The target is a pyrroline-5-carboxylate reductase family protein from Exiguobacterium: MNILMVGAGSMSESLVRGWLASGVSPEQITMTNRSDRTRLTALQAELGVQIVDEEDVNAYDIVVLAMQPDGVIPYVQSKTWSTPLLVSVAAHIEPSEIEEASGLPAVCAMPNTPVAYRSGMTGLWFGPETDDTVRETATALFERVGRTAVTYAKTMSAFM

The starting design is an 88-residue minibinder: HLTEKELKEFALYKVFIIIQYLDEMIENKEEGKEKAKEALEEIKGLVPKEIIELLDKIEKVVLKDEVDKDEYNRLNYELADAIRKFLQ

Structure prediction before any mutation:
């Protein structure tokens, strides 16, 4: 199982630390960031993970979108997608938006930084194109770093 | 009108939003403070009182100059249990 982490902010780092502590091998994790190469190099040196400048998103089993919320859909639209499960940890993004932009099943996850110590609590919002296998895969991934709860915010527009 | 299920889904989503704001306050005490307070008011009456009390306790922990990581982690585990009960 190979993971591409797109974005290298606090949440991305916390998840990577938690997954490594859970027994995921550093060779299974590749990180990329648009502009902060110094941060990527520092994380590679400390954690032993891989880093990449020009990623082939279809070389991975899971792509985790950990950039700022307004960058998520533009990033997805900039790629041609065929194989990975898409997981967004960015706030305020619905999984159906990612599914429409990519043509792939998508999950939106809402972790907190205690995932770094495997003490996290992650809300999981499954896209309508997900099947049982995809849902089990995403759940298992975040249960490595804490507890999960399925959430379904279909009615958020009614509150806005 | 929202159904009981839809209100529960809204409330749960807001709980996770509050968790994220409180987590961000570890690094920047003021950035998420008003947003977390507003979201807490939105969910009163929609979630068990235990969840509100745990979120309030977590807020107090993250507002301290030195955050007690063991207490923060313990309260988050208790909150996860309370959320699981709410989902049943």
């Amino acid at each position: 199982m190979n993971i591409l982490m797109v974005g290298a902010g606090s949440m991305s780092e916390s998840l990577v630390r938690g997954w490594l502590a859970s027994g995921v091998s550093p060779e299974q994790i590749t990180m990329t960031n648009r502009s902060d190469r110094t941060r990527l190099t520092a994380l590679q040196a400390e954690l032993g993970v891989q880093i990449v400048d020009e990623e082939d998103v279809n070389a991975y089993d899971i792509v985790v979108l950990a950039m700022q919320p307004d960058g998520v859909i533009p990033y997805v639209q900039s790629k041609t997608w065929s194989t990975p499960l898409l997981v967004s940890v960015a706030a305020h993004i619905e999984p159906s938006e990612i599914e429409e932009a990519s043509g792939l099943p998508a999950v939106c996850a809402m972790p907190n930084t205690p995932v770094a110590y495997r003490s996290g609590m992650t809300g999981l919002w499954f896209g309508p194109e997900t099947d049982d296998t995809v849902r089990e895969t995403a759940t298992a991934l975040f249960e490595r770093v804490g507890r999960t709860a399925v959430t379904y915010a279909k009615t958020m527009s009614a509150f806005m | 009108h929202l159904t009981e299920k839809e209100l529960k889904e809204f409330a749960l989503y807001k709980v996770f939003i509050i968790i994220q704001y409180l987590d961000e306050m570890i690094e920047n005490k003021e950035e998420g403070k008003e947003k977390a307070k507003e979201a807490l008011e939105e969910i009163k009456g929609l979630v068990p009182k235990e969840i509100i009390e745990l979120l309030d306790k977590i807020e107090k922990v993250v507002l301290k100059d030195e955050v007690d990581k063991d207490e923060y982690n313990r309260l988050n585990y208790e909150l996860a249990d309370a959320i699981r009960k709410f989902l049943q």

The binder meets the target mainly through its first and fourth helices. At the center of the site, target strands present Met110, Met121, Thr122, Gly123 and Ala149, a largely nonpolar surface covered by binder Phe16. Nearby, target Asn112 and Thr113 offer hydrogen bonds, and target Arg147 forms a salt bridge with binder Asp81. The early part of helix 1 lies against target Tyr152, Ala153, Met156 and Phe159.

None of these binders has been made or tested; their structures and binding effects are all predictions. Each trial makes a substitution in the baseline, the best design up to that point.

## Trial 1: I19Q

Binder Ile19, in helix 1, rests against target Asn112. With glutamine in its place the design ranks better, and it becomes the baseline.

Gln19 keeps that contact and hydrogen-bonds to target Asn112 and the backbone of target Met121. Elsewhere, binder Ile17 reaches target His92, and binder Arg84 bonds to the backbone of target Thr148. The likely advantage is that an amide satisfies polar groups that isoleucine can only cover.

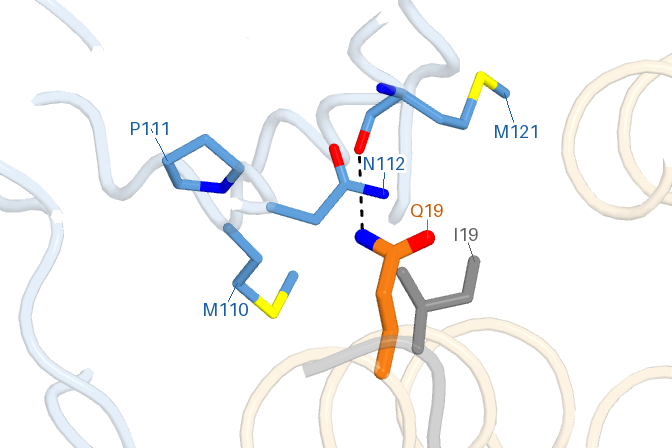
I19Q beside target Asn112 and Met121, with the old side chain in gray, the new one in orange and target residues in blue. Throughout, dashed lines are the polar contacts of just the one model drawn; the text goes by what most predictions agree on, which may be fewer bonds.

## Trial 2: N76F

In helix 4, binder Asn76 hydrogen-bonds to target Asn112 and touches Pro114. Phenylalanine here is predicted to weaken binding greatly, so Asn76 stays.

The ring touches both target residues but cannot make the hydrogen bond. Binder Tyr72 also loses target Pro114, and binder Leu87 loses target Ala149, suggesting that the added bulk displaces the helix.

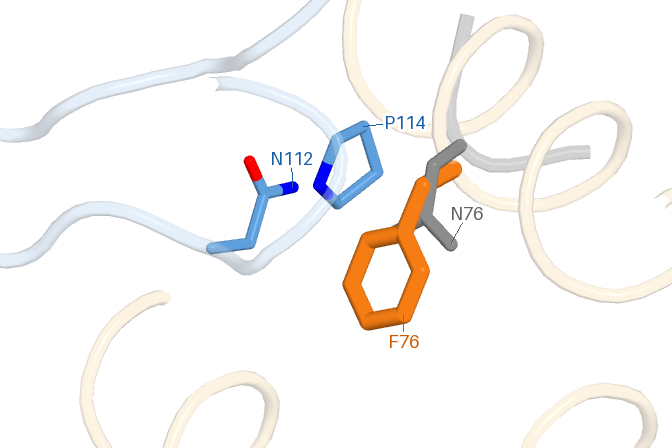
N76F with target Asn112 and Pro114.

## Trial 3: L12A

This substitution shortens binder Leu12, a helix 1 residue lying against target Thr151. The design ranks far worse and is set aside.

Alanine hardly reaches the threonine. Although binder Tyr77 gains contact with target Ser119, helix 1 loses contacts with target Ala153 and His92 and its bond to the Met121 backbone. Leucine probably helps seat the whole helix.

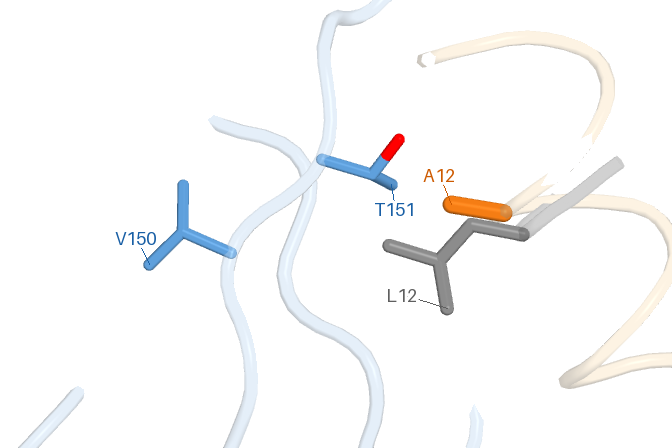
L12A near target Val150 and Thr151.

## Trial 4: K14V

Binder Lys14 sits in helix 1 without any lasting contact with the target. Changing it to valine is expected to hurt, and the baseline keeps lysine.

Valine makes no regular contact either, so the interface does not explain the result. One possibility is that its branched side chain suits a helix less well.

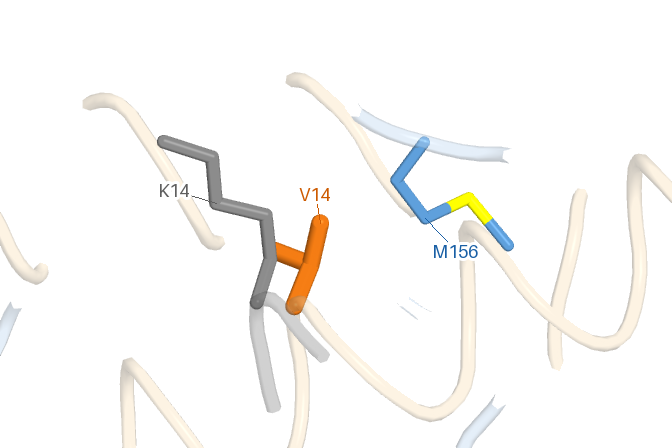
K14V shown with target Met156.

## Trial 5: E42M

Methionine replaces binder Glu42, a helix 2 residue that does not consistently touch the target. The variant ranks worse and is dropped.

The methionine likewise finds no stable partner on the target, and the contacts offer no explanation.

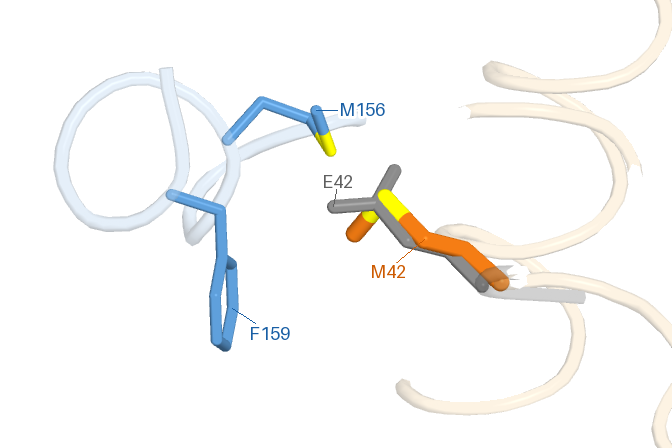
E42M shown with target Met156 and Phe159.

## Trial 6: Y13M

Binder Tyr13, in helix 1, lies against target Met110, Trp125 and Ala153. A change to methionine is predicted to weaken binding, so tyrosine remains.

The new side chain keeps target Met110 and Trp125 and trades Ala153 for Thr151 and Met156. A rigid aromatic ring may fit this surface better than a flexible chain, even one that finds other neighbors.

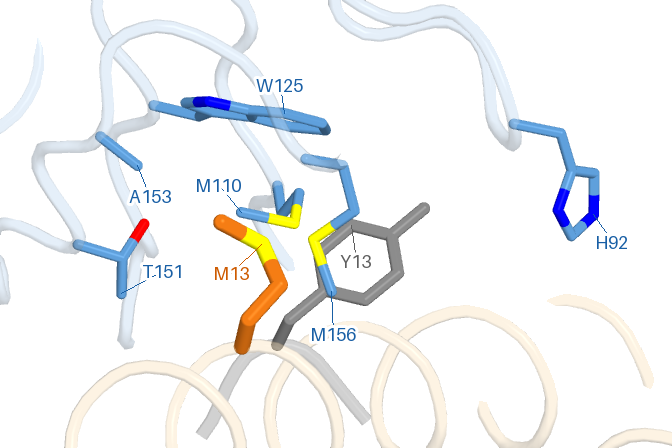
Y13M among target Met110, Trp125, Thr151, Ala153 and Met156.

## Trial 7: F16L

From helix 1, binder Phe16 spans target Met110, Met121, Thr122, Gly123 and Ala149. The leucine variant ranks worse and is not kept.

Leu16 reaches only target Met110. Helix 4 also loses its salt bridge to target Arg147, its bond to the Thr148 backbone and its contact with Ala149. Hydrophobicity alone seems insufficient here: glycine has no side chain, and a broad ring is probably better at covering the space above target Gly123.

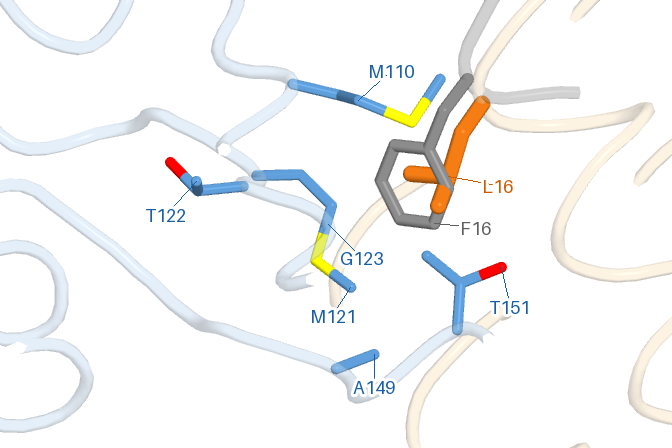
F16L over target Met110, Met121, Thr122, Gly123 and Ala149.

## Trial 8: I17W

Binder Ile17, next along helix 1, touches target His92. Tryptophan at this position is expected to hurt, leaving the baseline unchanged.

Trp17 keeps the contact and adds a hydrogen bond to the histidine, but binder Arg84 and Leu87 lose target Thr148 and Ala149, respectively. Accommodating the large ring may shift the binder, so that a local gain costs contacts elsewhere.

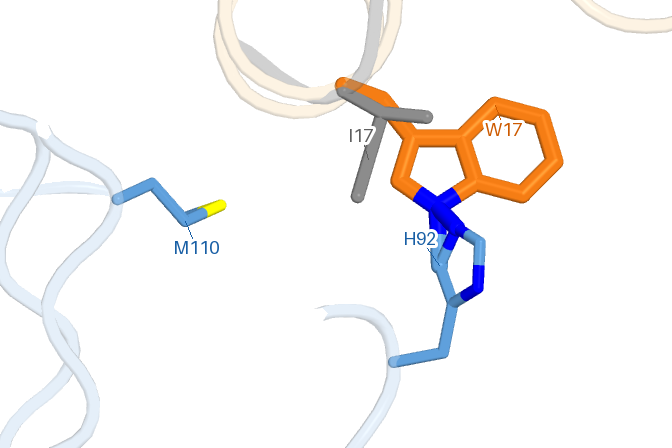
I17W beside target His92 and Met110.

## Trial 9: L12H

Histidine now replaces binder Leu12, the helix 1 neighbor of target Thr151. The predicted weakening of binding is large, and leucine is retained.

The binder can no longer be placed reliably on the target, so there are no new contacts to interpret. Together with L12A, this suggests that the position needs both leucine's size and its nonpolar character.

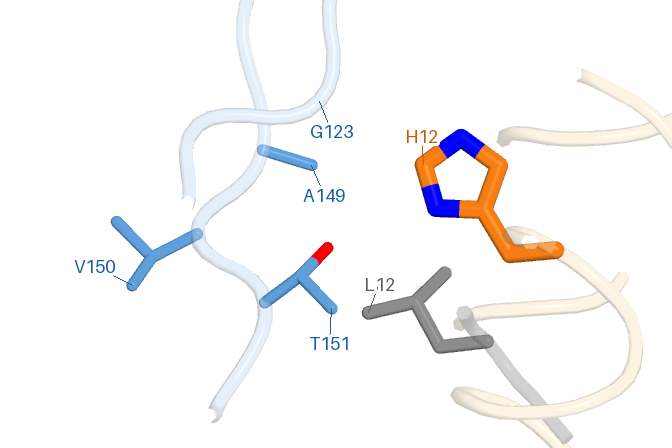
L12H with target Gly123, Ala149, Val150 and Thr151.

## Trial 10: I83F

Binder Ile83, in helix 4, leans on target Met121. With phenylalanine there, the design ranks far worse and is discarded.

The modelled binding arrangement is too uncertain to read. The ring may be too large for the space beside the methionine, but no contacts are available to support that idea.

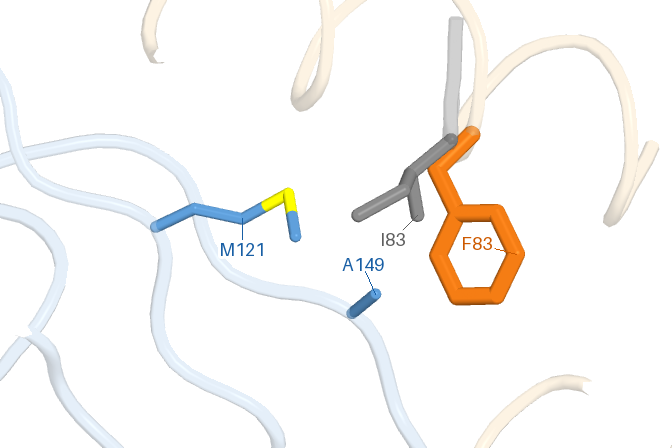
I83F near target Met121 and Ala149.

## Trial 11: Q20K

This substitution puts a positive charge at binder Gln20, which touches target Met110 from helix 1. It is expected to hurt, so glutamine stays.

Lys20 instead reaches target Ala90 and Ala91 and hydrogen-bonds to the Val89 backbone. Binder Ile17 picks up target Met110, while binder Tyr13 and Leu87 lose target Ala153 and Ala149, respectively. The new bond apparently does not repay the disturbed packing.

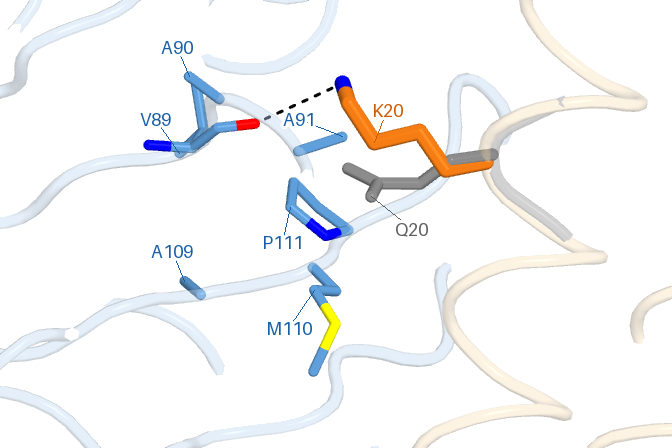
Q20K with target Val89, Ala90, Ala91 and Met110.

## Trial 12: N76Q

Binder Asn76, which bonds to target Asn112 and touches Pro114, is lengthened by a methylene group to glutamine. The result ranks worse, and the baseline keeps asparagine.

Gln76 preserves both interactions, although binder Arg84 loses its bond to the backbone of target Thr148. Taken with N76F, this suggests that the position favors an amide that is also short enough to leave helix 4 undisturbed.

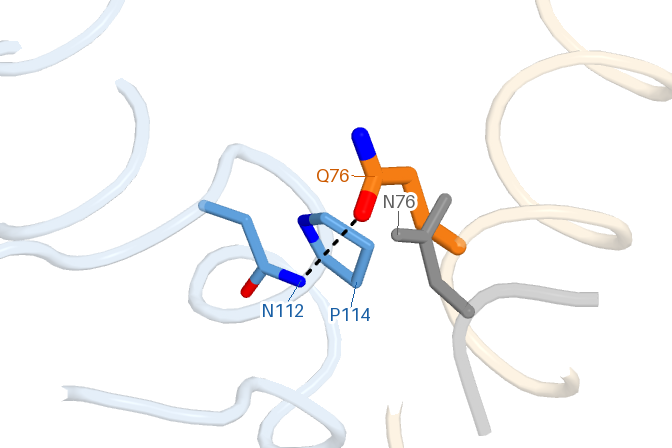
N76Q beside target Asn112 and Pro114.

## Trial 13: F10N

Binder Phe10, early in helix 1, rests on target Phe159. Replacing it with asparagine is predicted to strengthen binding, and F10N joins I19Q in the baseline.

Asn10 hydrogen-bonds to the backbone of target Tyr152. Binder Glu9 gains contact with target Val150 and bonds through its own backbone to target Thr151, while binder Tyr13 meets target Tyr152. In exchange, binder Leu12 leaves target Thr151, and binder Tyr21 loses a hydrogen bond to target His92. The small polar residue seems to let this end of the helix settle against the target loop.

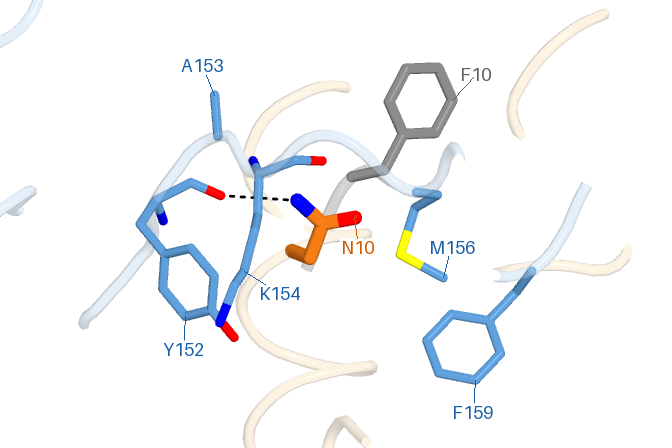
F10N with target Tyr152, Lys154, Met156 and Phe159.

## Trial 14: N10L

Binder Asn10, now bonded to the backbone of target Tyr152, changes to leucine. This design ranks worse than the baseline, so asparagine is carried forward.

Leu10 touches target Met156. Binder Leu12 and Tyr21 recover their earlier contacts, and binder Gln20 bonds to the backbone of target Val89. However, the backbones of binder Glu9 and Tyr13 lose their bonds to target Thr151, and Glu9 leaves target Val150. Neither leucine nor phenylalanine can hydrogen-bond through its side chain, which may be why both trail asparagine.

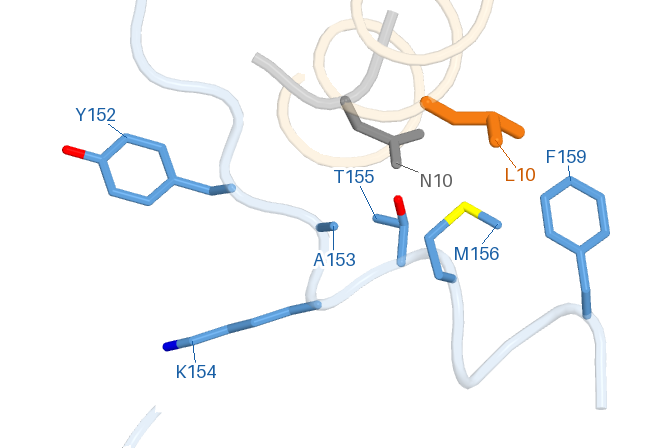
N10L near target Tyr152, Lys154 and Met156.

## Trial 15: R84L

In the current baseline, binder Arg84 touches target Met121 from helix 4. Leucine in its place is expected to help, and the substitution is kept.

Leu84 lies against target Met121 and Arg147, while binder Asn10 loses its bond to the backbone of target Tyr152. Binder Arg84 sits close to target Arg147 in the starting design, so leucine plausibly removes repulsion between like charges while supplying nonpolar packing.

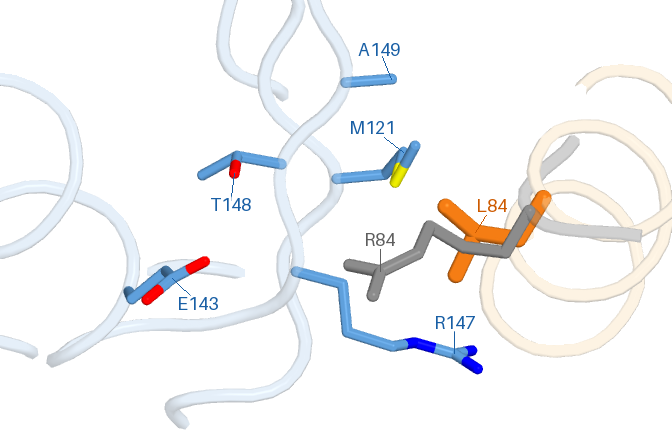
R84L beside target Met121 and Arg147.

## The final design

The best design overall carries I19Q, F10N and R84L and ranks far better than the start: HLTEKELKENALYKVFIIQQYLDEMIENKEEGKEKAKEALEEIKGLVPKEIIELLDKIEKVVLKDEVDKDEYNRLNYELADAILKFLQ

Its interface is predicted with confidence. In this model, binder Asn10 touches target Tyr152 and hydrogen-bonds to the backbone of target Lys154, so it still engages the same loop.

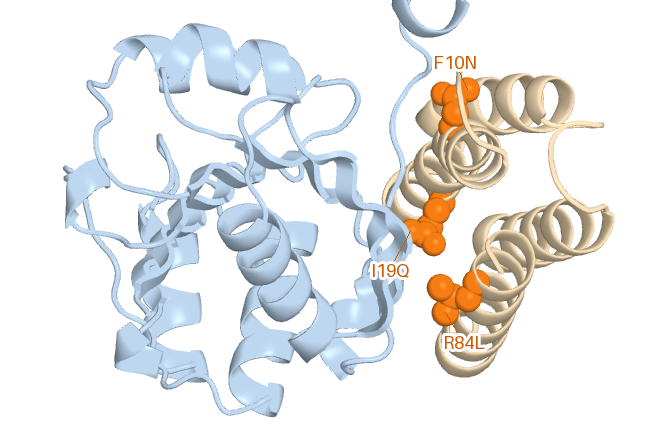
The whole final complex, with the target in pale blue, the binder in pale orange and the side chains changed by F10N, I19Q and R84L as orange spheres.

## What this target wants

The predictions favor an aromatic center on helix 1, with binder Phe16 over the target strands around Gly123 and binder Tyr13 against target Met110 and Trp125. On helix 4 they favor aliphatic side chains, binder Ile83 and Leu84, against target Met121. Target Arg147 appears best matched by the acid of binder Asp81, with no positive charge at binder position 84.

Where the target exposes polar groups, the models favor amides: binder Gln19 and the shorter Asn76 at target Asn112, and binder Asn10 at the target loop from Tyr152 to Lys154. Binder Asp23 bonds to target Thr113, though no trial varies it.

The predictions argue against adding large rings at binder positions 17, 76 and 83, removing them at 13 and 16, or placing lysine at 20. They also favor keeping binder Leu12, although its replacements are tried only before F10N. A new hydrogen bond is not enough by itself, so judge each substitution by what happens across the whole modelled interface.